Side-chain replacements in an antibody Fv against glutaredoxin

The target is glutaredoxin from Gammaproteobacteria: MSHVVLFGTRFCPFCTAARRLLTAKGIDYQDISIDNNAELRGKLIAKSGRNTVPQIWFGTQHIGGFDELRDLERQGTFDAVLQAGVESGETVSI

The starting Fv, numbered sequentially along each chain: VH: QVQLVQSGAEVKKPGASVKVSCKASGYSFILAYIHWVRQAPGQGLEWMGRISPFSGSTKYAPRLQDRVTMTRDTSTSTVYMELSSLRSEDTAVYYCARERFGEPYPLDVWGQGTTVTVSS VL: DVVMTQSPLSLPVTLGQPASISCKSSQSLLRRDGDTDLNWFQQRPGQSPRRLIYKLSNRASGVPDRFSGSGSGTDFTLKISRVEAEDVGVYYCMQDKKYPFTFGQGTRLEIK

Co-folded model of the target and the binder:
């Protein structure tokens, strides 16, 4: 089971960009839709502290949205942060 | 038509600050990063940093991070780059340039450049 | 920082003849997905830079097919098959794999 989770919507350009980035890096991830799910959207806002999508976790480590994901790649720290986030073997629960 | 239009030339004294604007049109402002690149007279290009118009998030070149600030105003589709504590070596043409989200092809559209001259 | 080194820095060329510009990076620009984060820009006299090539070998829209890019993970070449008068200017390679983005020193192409 992948410990990387993306919460997003079908027609969000930022979500599309994040999905492409994760796929290009060969990351297996869970893509959880909040389309037509007000309860899940509310829980996501509460857990992330953000009202935007996408929201991405490496294990239980909140990464943020596309900007934060892109920055990890461009800083050369992506693999280290991924490894640290998934090390516990836990996955975010909202 | 995609365009980035920058503010006019500036003449500054050492120790002052300069704020250059870059107004975007012809595309969805929040769906692309804006980068800043400068070029001293007769020299090459130096990347200064970038801003996400969506989030306001910034990344700066380490050499400049103490002196550069980038901001945006989504209501006017404009980004700003401010450089403080100016020195004569900051004399350059300052360019803004776009990086579209979803396509990792940076700097596809450039502004016309803004000449900043720092002299005593 | 990824250091980008261009050669030659000055390139006088006869009209109609080929031109070749070398760029080397201090680190591999090859991504896991097989793409290479190497770009080429042209700056004509008095103008803003213009993107010529992205992702190693892809020509940007409106760029003539006499321009081509090639290379490995650290060694890159921009070729102009037949130089025209409008090609006068400075050419820069740039990497966008890591922040800060870094440029080569530039190669000034002139018609002799």
């Amino acid at each position: 089971m992948s410990h990387v989770v993306l919460f997003g919507t079908r027609f969000c350009p930022f979500c599309t960009a994040a999905r492409r980035l994760l796929t290009a890096k060969g990351i297996d991830y869970q893509d959880i839709s909040i389309d037509n799910n007000a309860e899940l959207r509310g829980k996501l806002i509460a857990k992330s502290g953000r009202n935007t999508v996408p929201q991405i976790w490496f294990g239980t480590q909140h990464i943020g949205g596309f900007d934060e994901l892109r920055d990890l790649e461009r800083q050369g720290t992506f693999d280290a942060v991924l490894q640290a986030g998934v090390e516990s073997g836990e996955t975010v629960s909202i | 038509q995609v365009q980035l239009v920058q503010s006019g030339a500036e003449v500054k004294k050492p120790g002052a600050s300069v704020k250059v604007s870059c107004k975007a049109s012809g595309y969805s402002f929040i769906l692309a990063y804006i980068h800043w690149v400068r070029q001293a007279p007769g020299q090459g290009l130096e990347w200064m940093g970038r801003i996400s118009p969506f989030s306001g998030s910034t990344k700066y070149a380490p050499r400049l991070q103490d002196r550069v600030t980038m901001t945006r105003d989504t209501s006017t589709s404009t980004v700003y780059m401010e450089l403080s504590s100016l020195r004569s070596e900051d004399t350059a043409v300052y360019y803004c340039a776009r990086e579209r989200f979803g396509e990792p092809y940076p700097l596809d559209v450039w502004g016309q450049g803004t000449t900043v001259t720092v002299s005593s | 920082d990824v250091v980008m080194t261009q050669s030659p820095l000055s390139l006088p060329v006869t009209l109609g003849q080929p031109a070749s510009i070398s760029c080397k990076s201090s680190q591999s620009l090859l991504r896991r997905d097989g793409d290479t984060d190497l770009n080429w820009f042209q700056q004509r006299p008095g103008q803003s830079p213009r993107r010529l090539i992205y992702k190693l070998s892809n020509r940007a829209s409106g760029v003539p097919d006499r321009f081509s890019g090639s290379g490995s993970g650290t060694d890159f070449t921009l070729k102009i098959s037949r130089v025209e008068a409008e090609d006068v200017g400075v050419y820069y390679c740039m990497q966008d794999k890591k922040y800060p983005f870094t440029f080569g020193q530039g190669t000034r192409l002139e018609i002799k």

Every structure and every shift in binding described here comes from computation, and none has been checked by experiment.

1. VL Asp96, in CDR-L3, holds target Arg74 through a salt bridge and a backbone hydrogen bond. What follows from VL p.Asp96Gln? The variant is predicted to bind worse than the starting design, so Asp96 stays. No reliable pose emerges to show new contacts, but a neutral amide probably cannot replace a carboxylate opposite arginine.

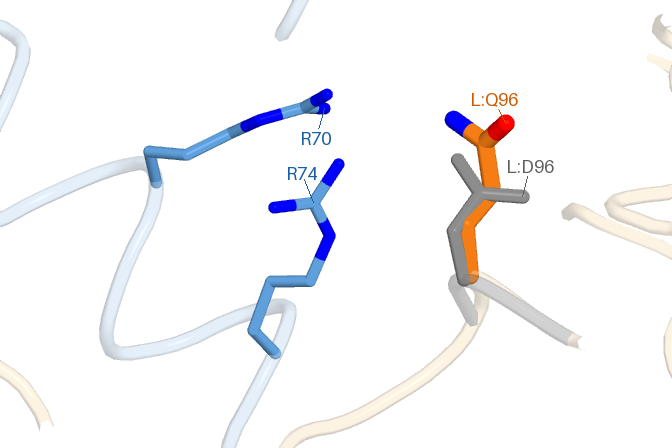
VL p.Asp96Gln, overlaid on the earlier pose, with the old side chain gray, the new one orange, and target Arg70 and Arg74 blue. Here and below, any dashes link polar atoms that lie close in one sampled model; the text counts only contacts that most of the models share.

2. In the same loop, VL Lys98 only grazes target Arg74. Does VL p.Lys98Arg, one positive residue for another, matter? This variant is expected to be a far stronger binder and becomes the best design so far. Arg98 hydrogen-bonds to the backbone of target Glu73 and rests against target Gly76, just past the helix. Its longer reach and extra hydrogen-bond donors likely make the difference.

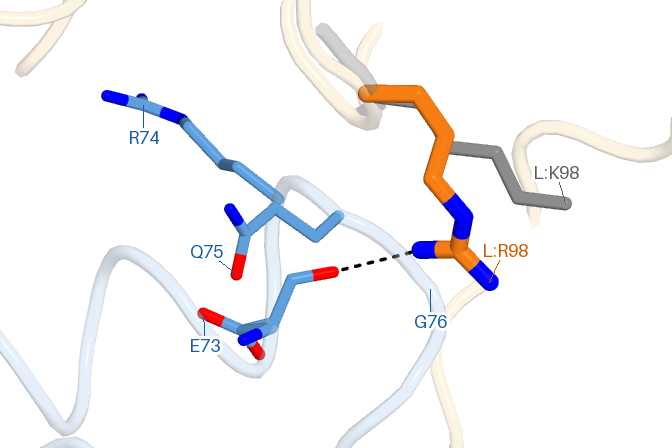
VL p.Lys98Arg beside target Glu73, Arg74, Gln75 and Gly76.

3. VL Tyr99, next along CDR-L3, lies against target Arg74, and their backbones share a hydrogen bond. What happens when VL p.Tyr99Phe removes the hydroxyl? Predicted binding is far worse than for the best design so far, and tyrosine is retained. The variant cannot be placed with confidence. Phenylalanine could in principle make both old contacts, so they do not explain the loss.

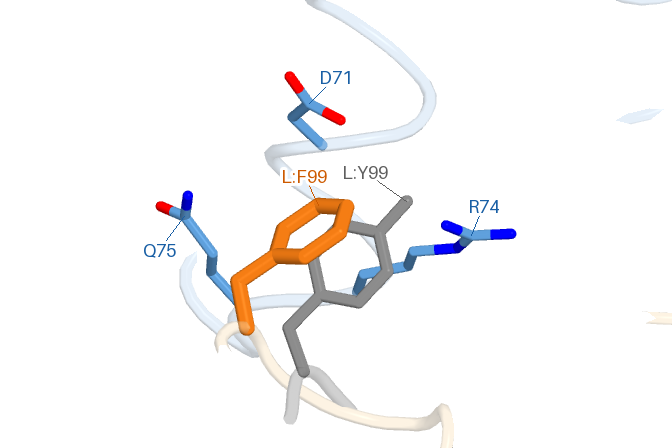
VL p.Tyr99Phe with target Asp71, Arg74 and Gln75.

4. VH Glu99, in CDR-H3, forms a salt bridge with target Arg74. How does VH p.Glu99Gln, similar in shape but uncharged, compare? A far weaker binder is expected, and Glu99 remains. The Fv adopts a different pose, in which Gln99 has no lasting contact with the target. This suggests that the charge helps anchor the Fv.

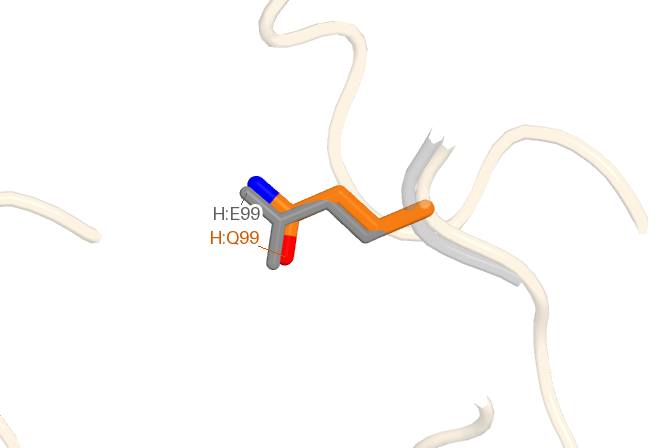
VH p.Glu99Gln, with the earlier binder overlaid on the variant's pose and no target residue near enough to draw.

5. VH Ser52, in CDR-H2, just brushes target Asp67. What does VH p.Ser52Arg do by putting a positive charge near that acid? The variant is predicted to bind far worse and is set aside. Without a trustworthy pose the reason is uncertain, but arginine may simply be too large for the space that serine occupies.

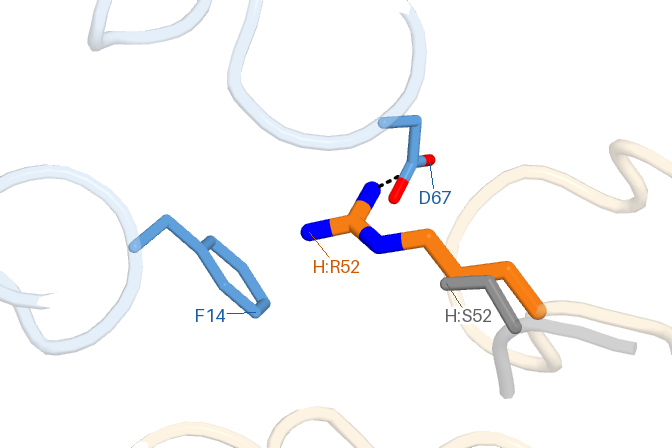
VH p.Ser52Arg near target Phe14 and Asp67.

6. VH Leu31, in CDR-H1, sits against the helical target residues Pro13 and Phe14. How does an aromatic ring fare here, in VH p.Leu31Phe? It is expected to give a weaker binder, so leucine is kept. Phe31 touches the same two residues, and VH Tyr33 gains contact with target Phe66. These contacts leave the decline unexplained, though a rigid ring may fit less comfortably.

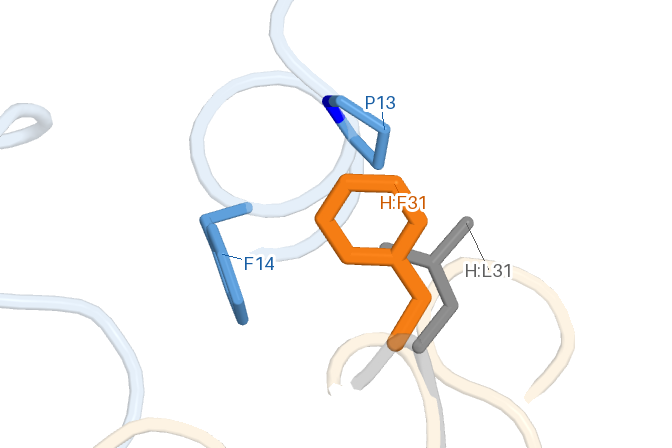
VH p.Leu31Phe alongside target Pro13 and Phe14.

7. VH Phe101, in CDR-H3, meets two target rings, Phe14 and Phe66. What comes of trading its own ring for a branched chain, with VH p.Phe101Ile? The variant is predicted to bind far better and is now the best design so far. Ile101 keeps both partners and adds target Pro13. A compact aliphatic group seems to match the shape of this hydrophobic patch more closely.

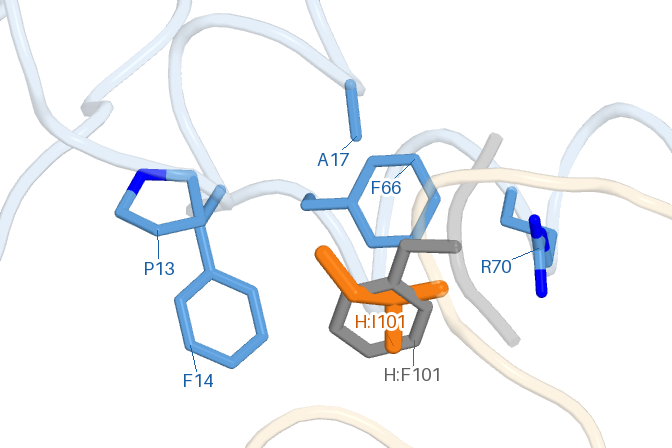
VH p.Phe101Ile among target Pro13, Phe14, Ala17, Phe66 and Arg70.

8. Its neighbor, VH Gly102, makes a backbone hydrogen bond to target Arg20. What if VH p.Gly102Leu adds a side chain? The expected result is a stronger binder, and the replacement is carried forward. Leu102 gives up the hydrogen bond and settles against target Thr16 and Ala17 on the helix. That packing may help, or replacing glycine may simply make the loop less flexible.

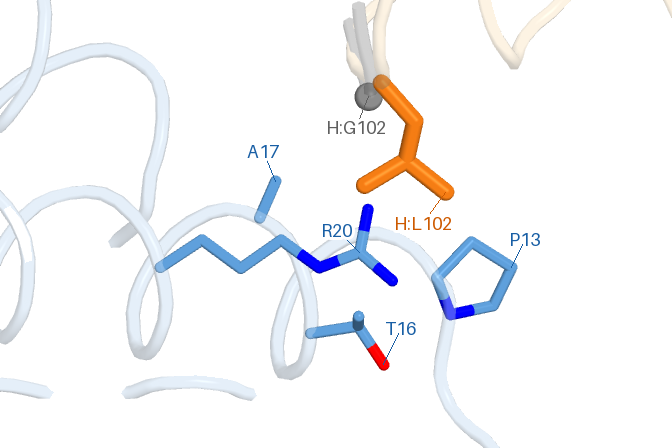
VH p.Gly102Leu with target Pro13, Thr16, Ala17 and Arg20.

9. Further along CDR-H3, VH Tyr105 has no persistent contact with the target. Does VH p.Tyr105Phe change anything? The variant is predicted to bind about as well as the best design so far, which keeps its tyrosine. Phe105 finds no steady partner either, so the hydroxyl appears to contribute little to the interface.

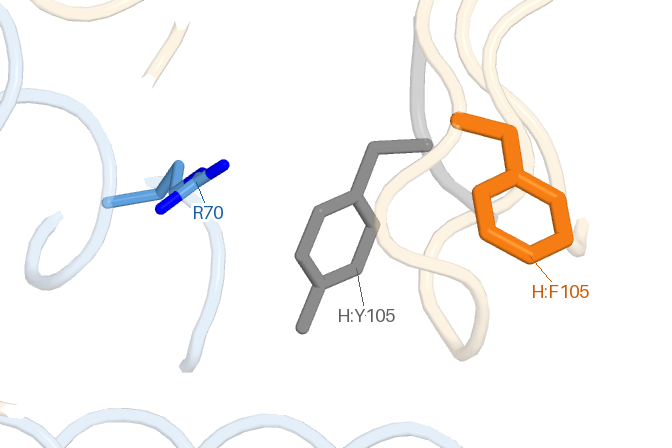
VH p.Tyr105Phe shown with target Arg70.

10. VH Tyr33, in CDR-H1, leans on target Asp67 and hydrogen-bonds to it. What is the effect of a smaller polar ring, in VH p.Tyr33His? Predicted binding is essentially unchanged, and Tyr33 stays. Histidine loses the packing but still makes the hydrogen bond, which may be the more useful of the two contacts.

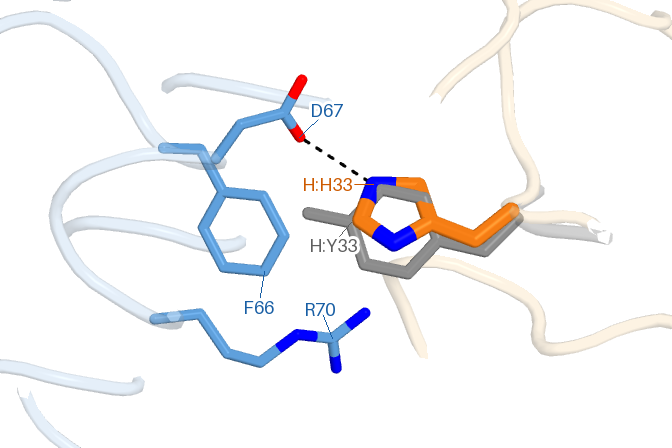
VH p.Tyr33His beside target Phe66, Asp67 and Arg70.

11. VL Arg32, in CDR-L1, donates a hydrogen bond to the backbone of target Lys25. Where does VL p.Arg32Gln leave the design? It is expected to be neither a stronger nor a weaker binder, and the replacement is not adopted. Gln32 only skims target Ala24 and Lys25. Perhaps the bond is worth little, or removing a positive charge near lysine offsets its loss.

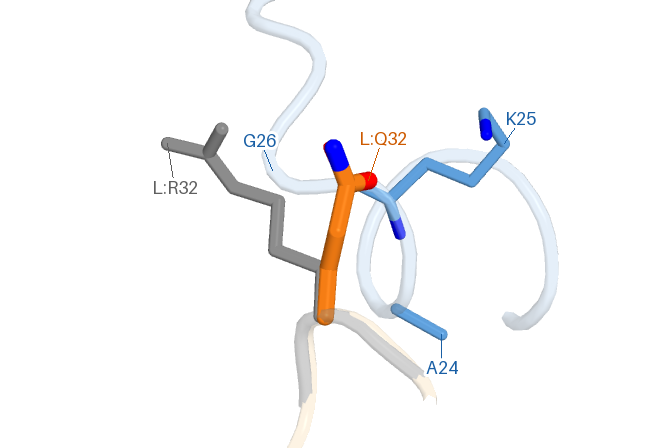
VL p.Arg32Gln near target Ala24, Lys25 and Gly26.

12. VH Lys59, in CDR-H2, lies along target Asp71 and hydrogen-bonds to target Gln75. How does the interface respond to VH p.Lys59Tyr? The two designs are predicted to bind about equally, so lysine remains. Tyr59 rests on target Gln75 without the hydrogen bond, and ring packing plausibly compensates for the contacts given up.

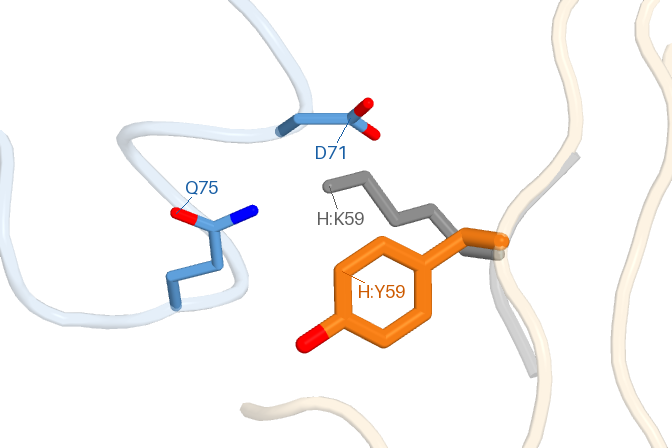
VH p.Lys59Tyr with target Asp71 and Gln75.

13. In the best design so far, VH Glu99 forms salt bridges with both target Arg70 and Arg74. What does a polar aromatic residue do there, in VH p.Glu99Tyr? This variant is expected to be a far weaker binder and is dropped. The tyrosine hydrogen-bonds to target Arg74, but both bridges vanish, as does the one from VL Asp96 to that arginine. Elsewhere, VH Tyr33 gains packing with target Phe66, and VH Glu103 a salt bridge with target Arg20. As with glutamine, the missing negative charge is the likely cause.

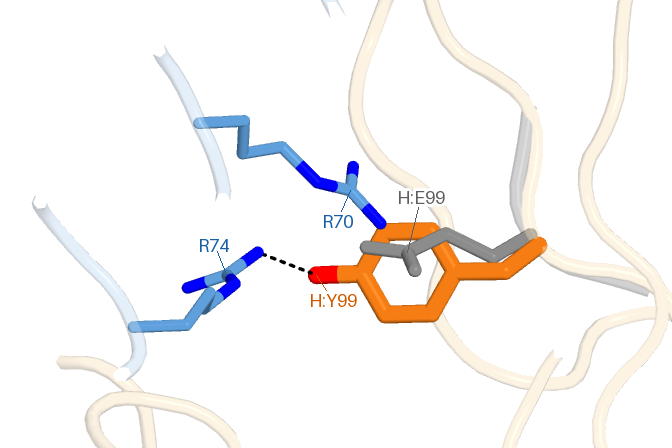
VH p.Glu99Tyr alongside target Arg70 and Arg74.

14. VH Ile101 nestles against target Pro13, Phe14 and Phe66. What happens with VH p.Ile101Tyr, which brings a ring bearing a hydroxyl? The variant is predicted to bind worse, and isoleucine holds its place. Tyr101 touches target Phe14 and Phe66 but misses Pro13, just as phenylalanine does, supporting the idea that shape counts for more than size here.

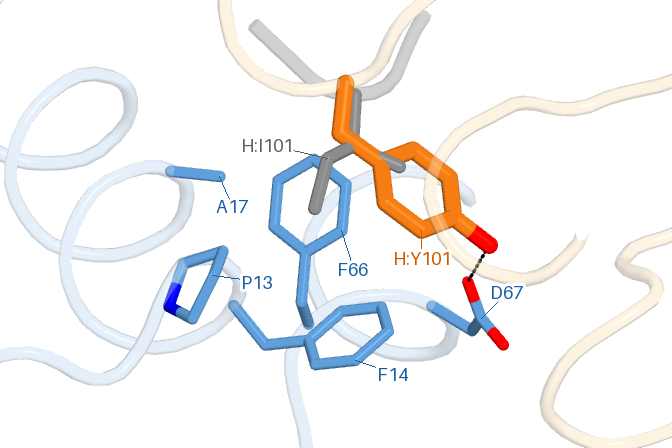
VH p.Ile101Tyr among target Pro13, Phe14, Ala17, Phe66 and Asp67.

15. VH Leu102 contacts target Thr16 and Ala17. How does an acid compare, in VH p.Leu102Asp? Binding is expected to be about the same, and leucine is retained. Asp102 loses that packing and makes the backbone hydrogen bond to target Arg20 seen with glycine. Hydrophobic contact therefore seems optional: either side chain may steady the loop, or aspartate may benefit from the nearby positive charge.

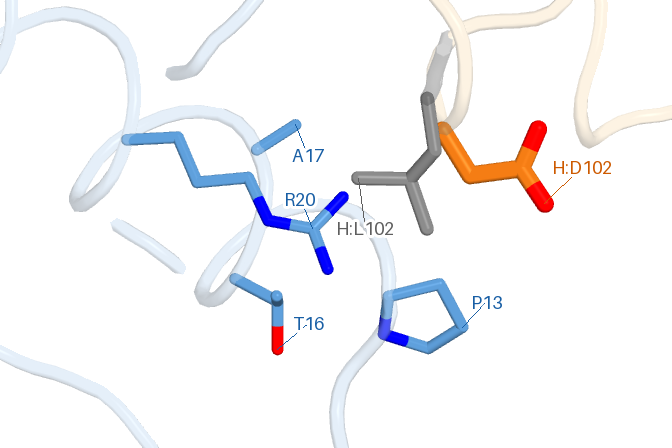
VH p.Leu102Asp beside target Pro13, Thr16, Ala17 and Arg20.

The best design overall carries VL p.Lys98Arg, VH p.Phe101Ile and VH p.Gly102Leu. It has a confidently modelled interface and is predicted to bind far better than the start: VH: QVQLVQSGAEVKKPGASVKVSCKASGYSFILAYIHWVRQAPGQGLEWMGRISPFSGSTKYAPRLQDRVTMTRDTSTSTVYMELSSLRSEDTAVYYCARERILEPYPLDVWGQGTTVTVSS VL: DVVMTQSPLSLPVTLGQPASISCKSSQSLLRRDGDTDLNWFQQRPGQSPRRLIYKLSNRASGVPDRFSGSGSGTDFTLKISRVEAEDVGVYYCMQDKRYPFTFGQGTRLEIK

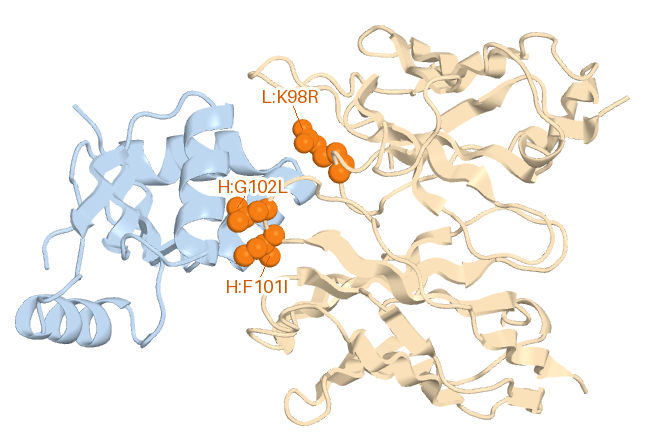
The whole final complex, with the target pale blue, the binder pale orange and the side chains that differ from the start as orange spheres.

What, then, does this target want from a binder? The predictions favor acids at VH 99, facing target Arg70 and Arg74, and at VL 96, facing Arg74. Beside them they favor tyrosine at VL 99 and arginine at VL 98, which in the final model also forms a salt bridge with target Glu73. On the hydrophobic patch of target Pro13, Phe14 and Phe66, they prefer branched aliphatic residues: isoleucine at VH 101 and leucine at VH 31. At VH 102, leucine outranks glycine, and aspartate does about as well as leucine.

Either tyrosine or histidine at VH 33 can supply the hydrogen bond to target Asp67, and VH 59, VH 105 and VL 32 each tolerate the one replacement tried. The predictions argue against neutralizing either of the acids facing target Arg74, removing the hydroxyl of VL Tyr99, putting arginine in place of the small VH Ser52, or placing aromatic rings at VH 31 and VH 101.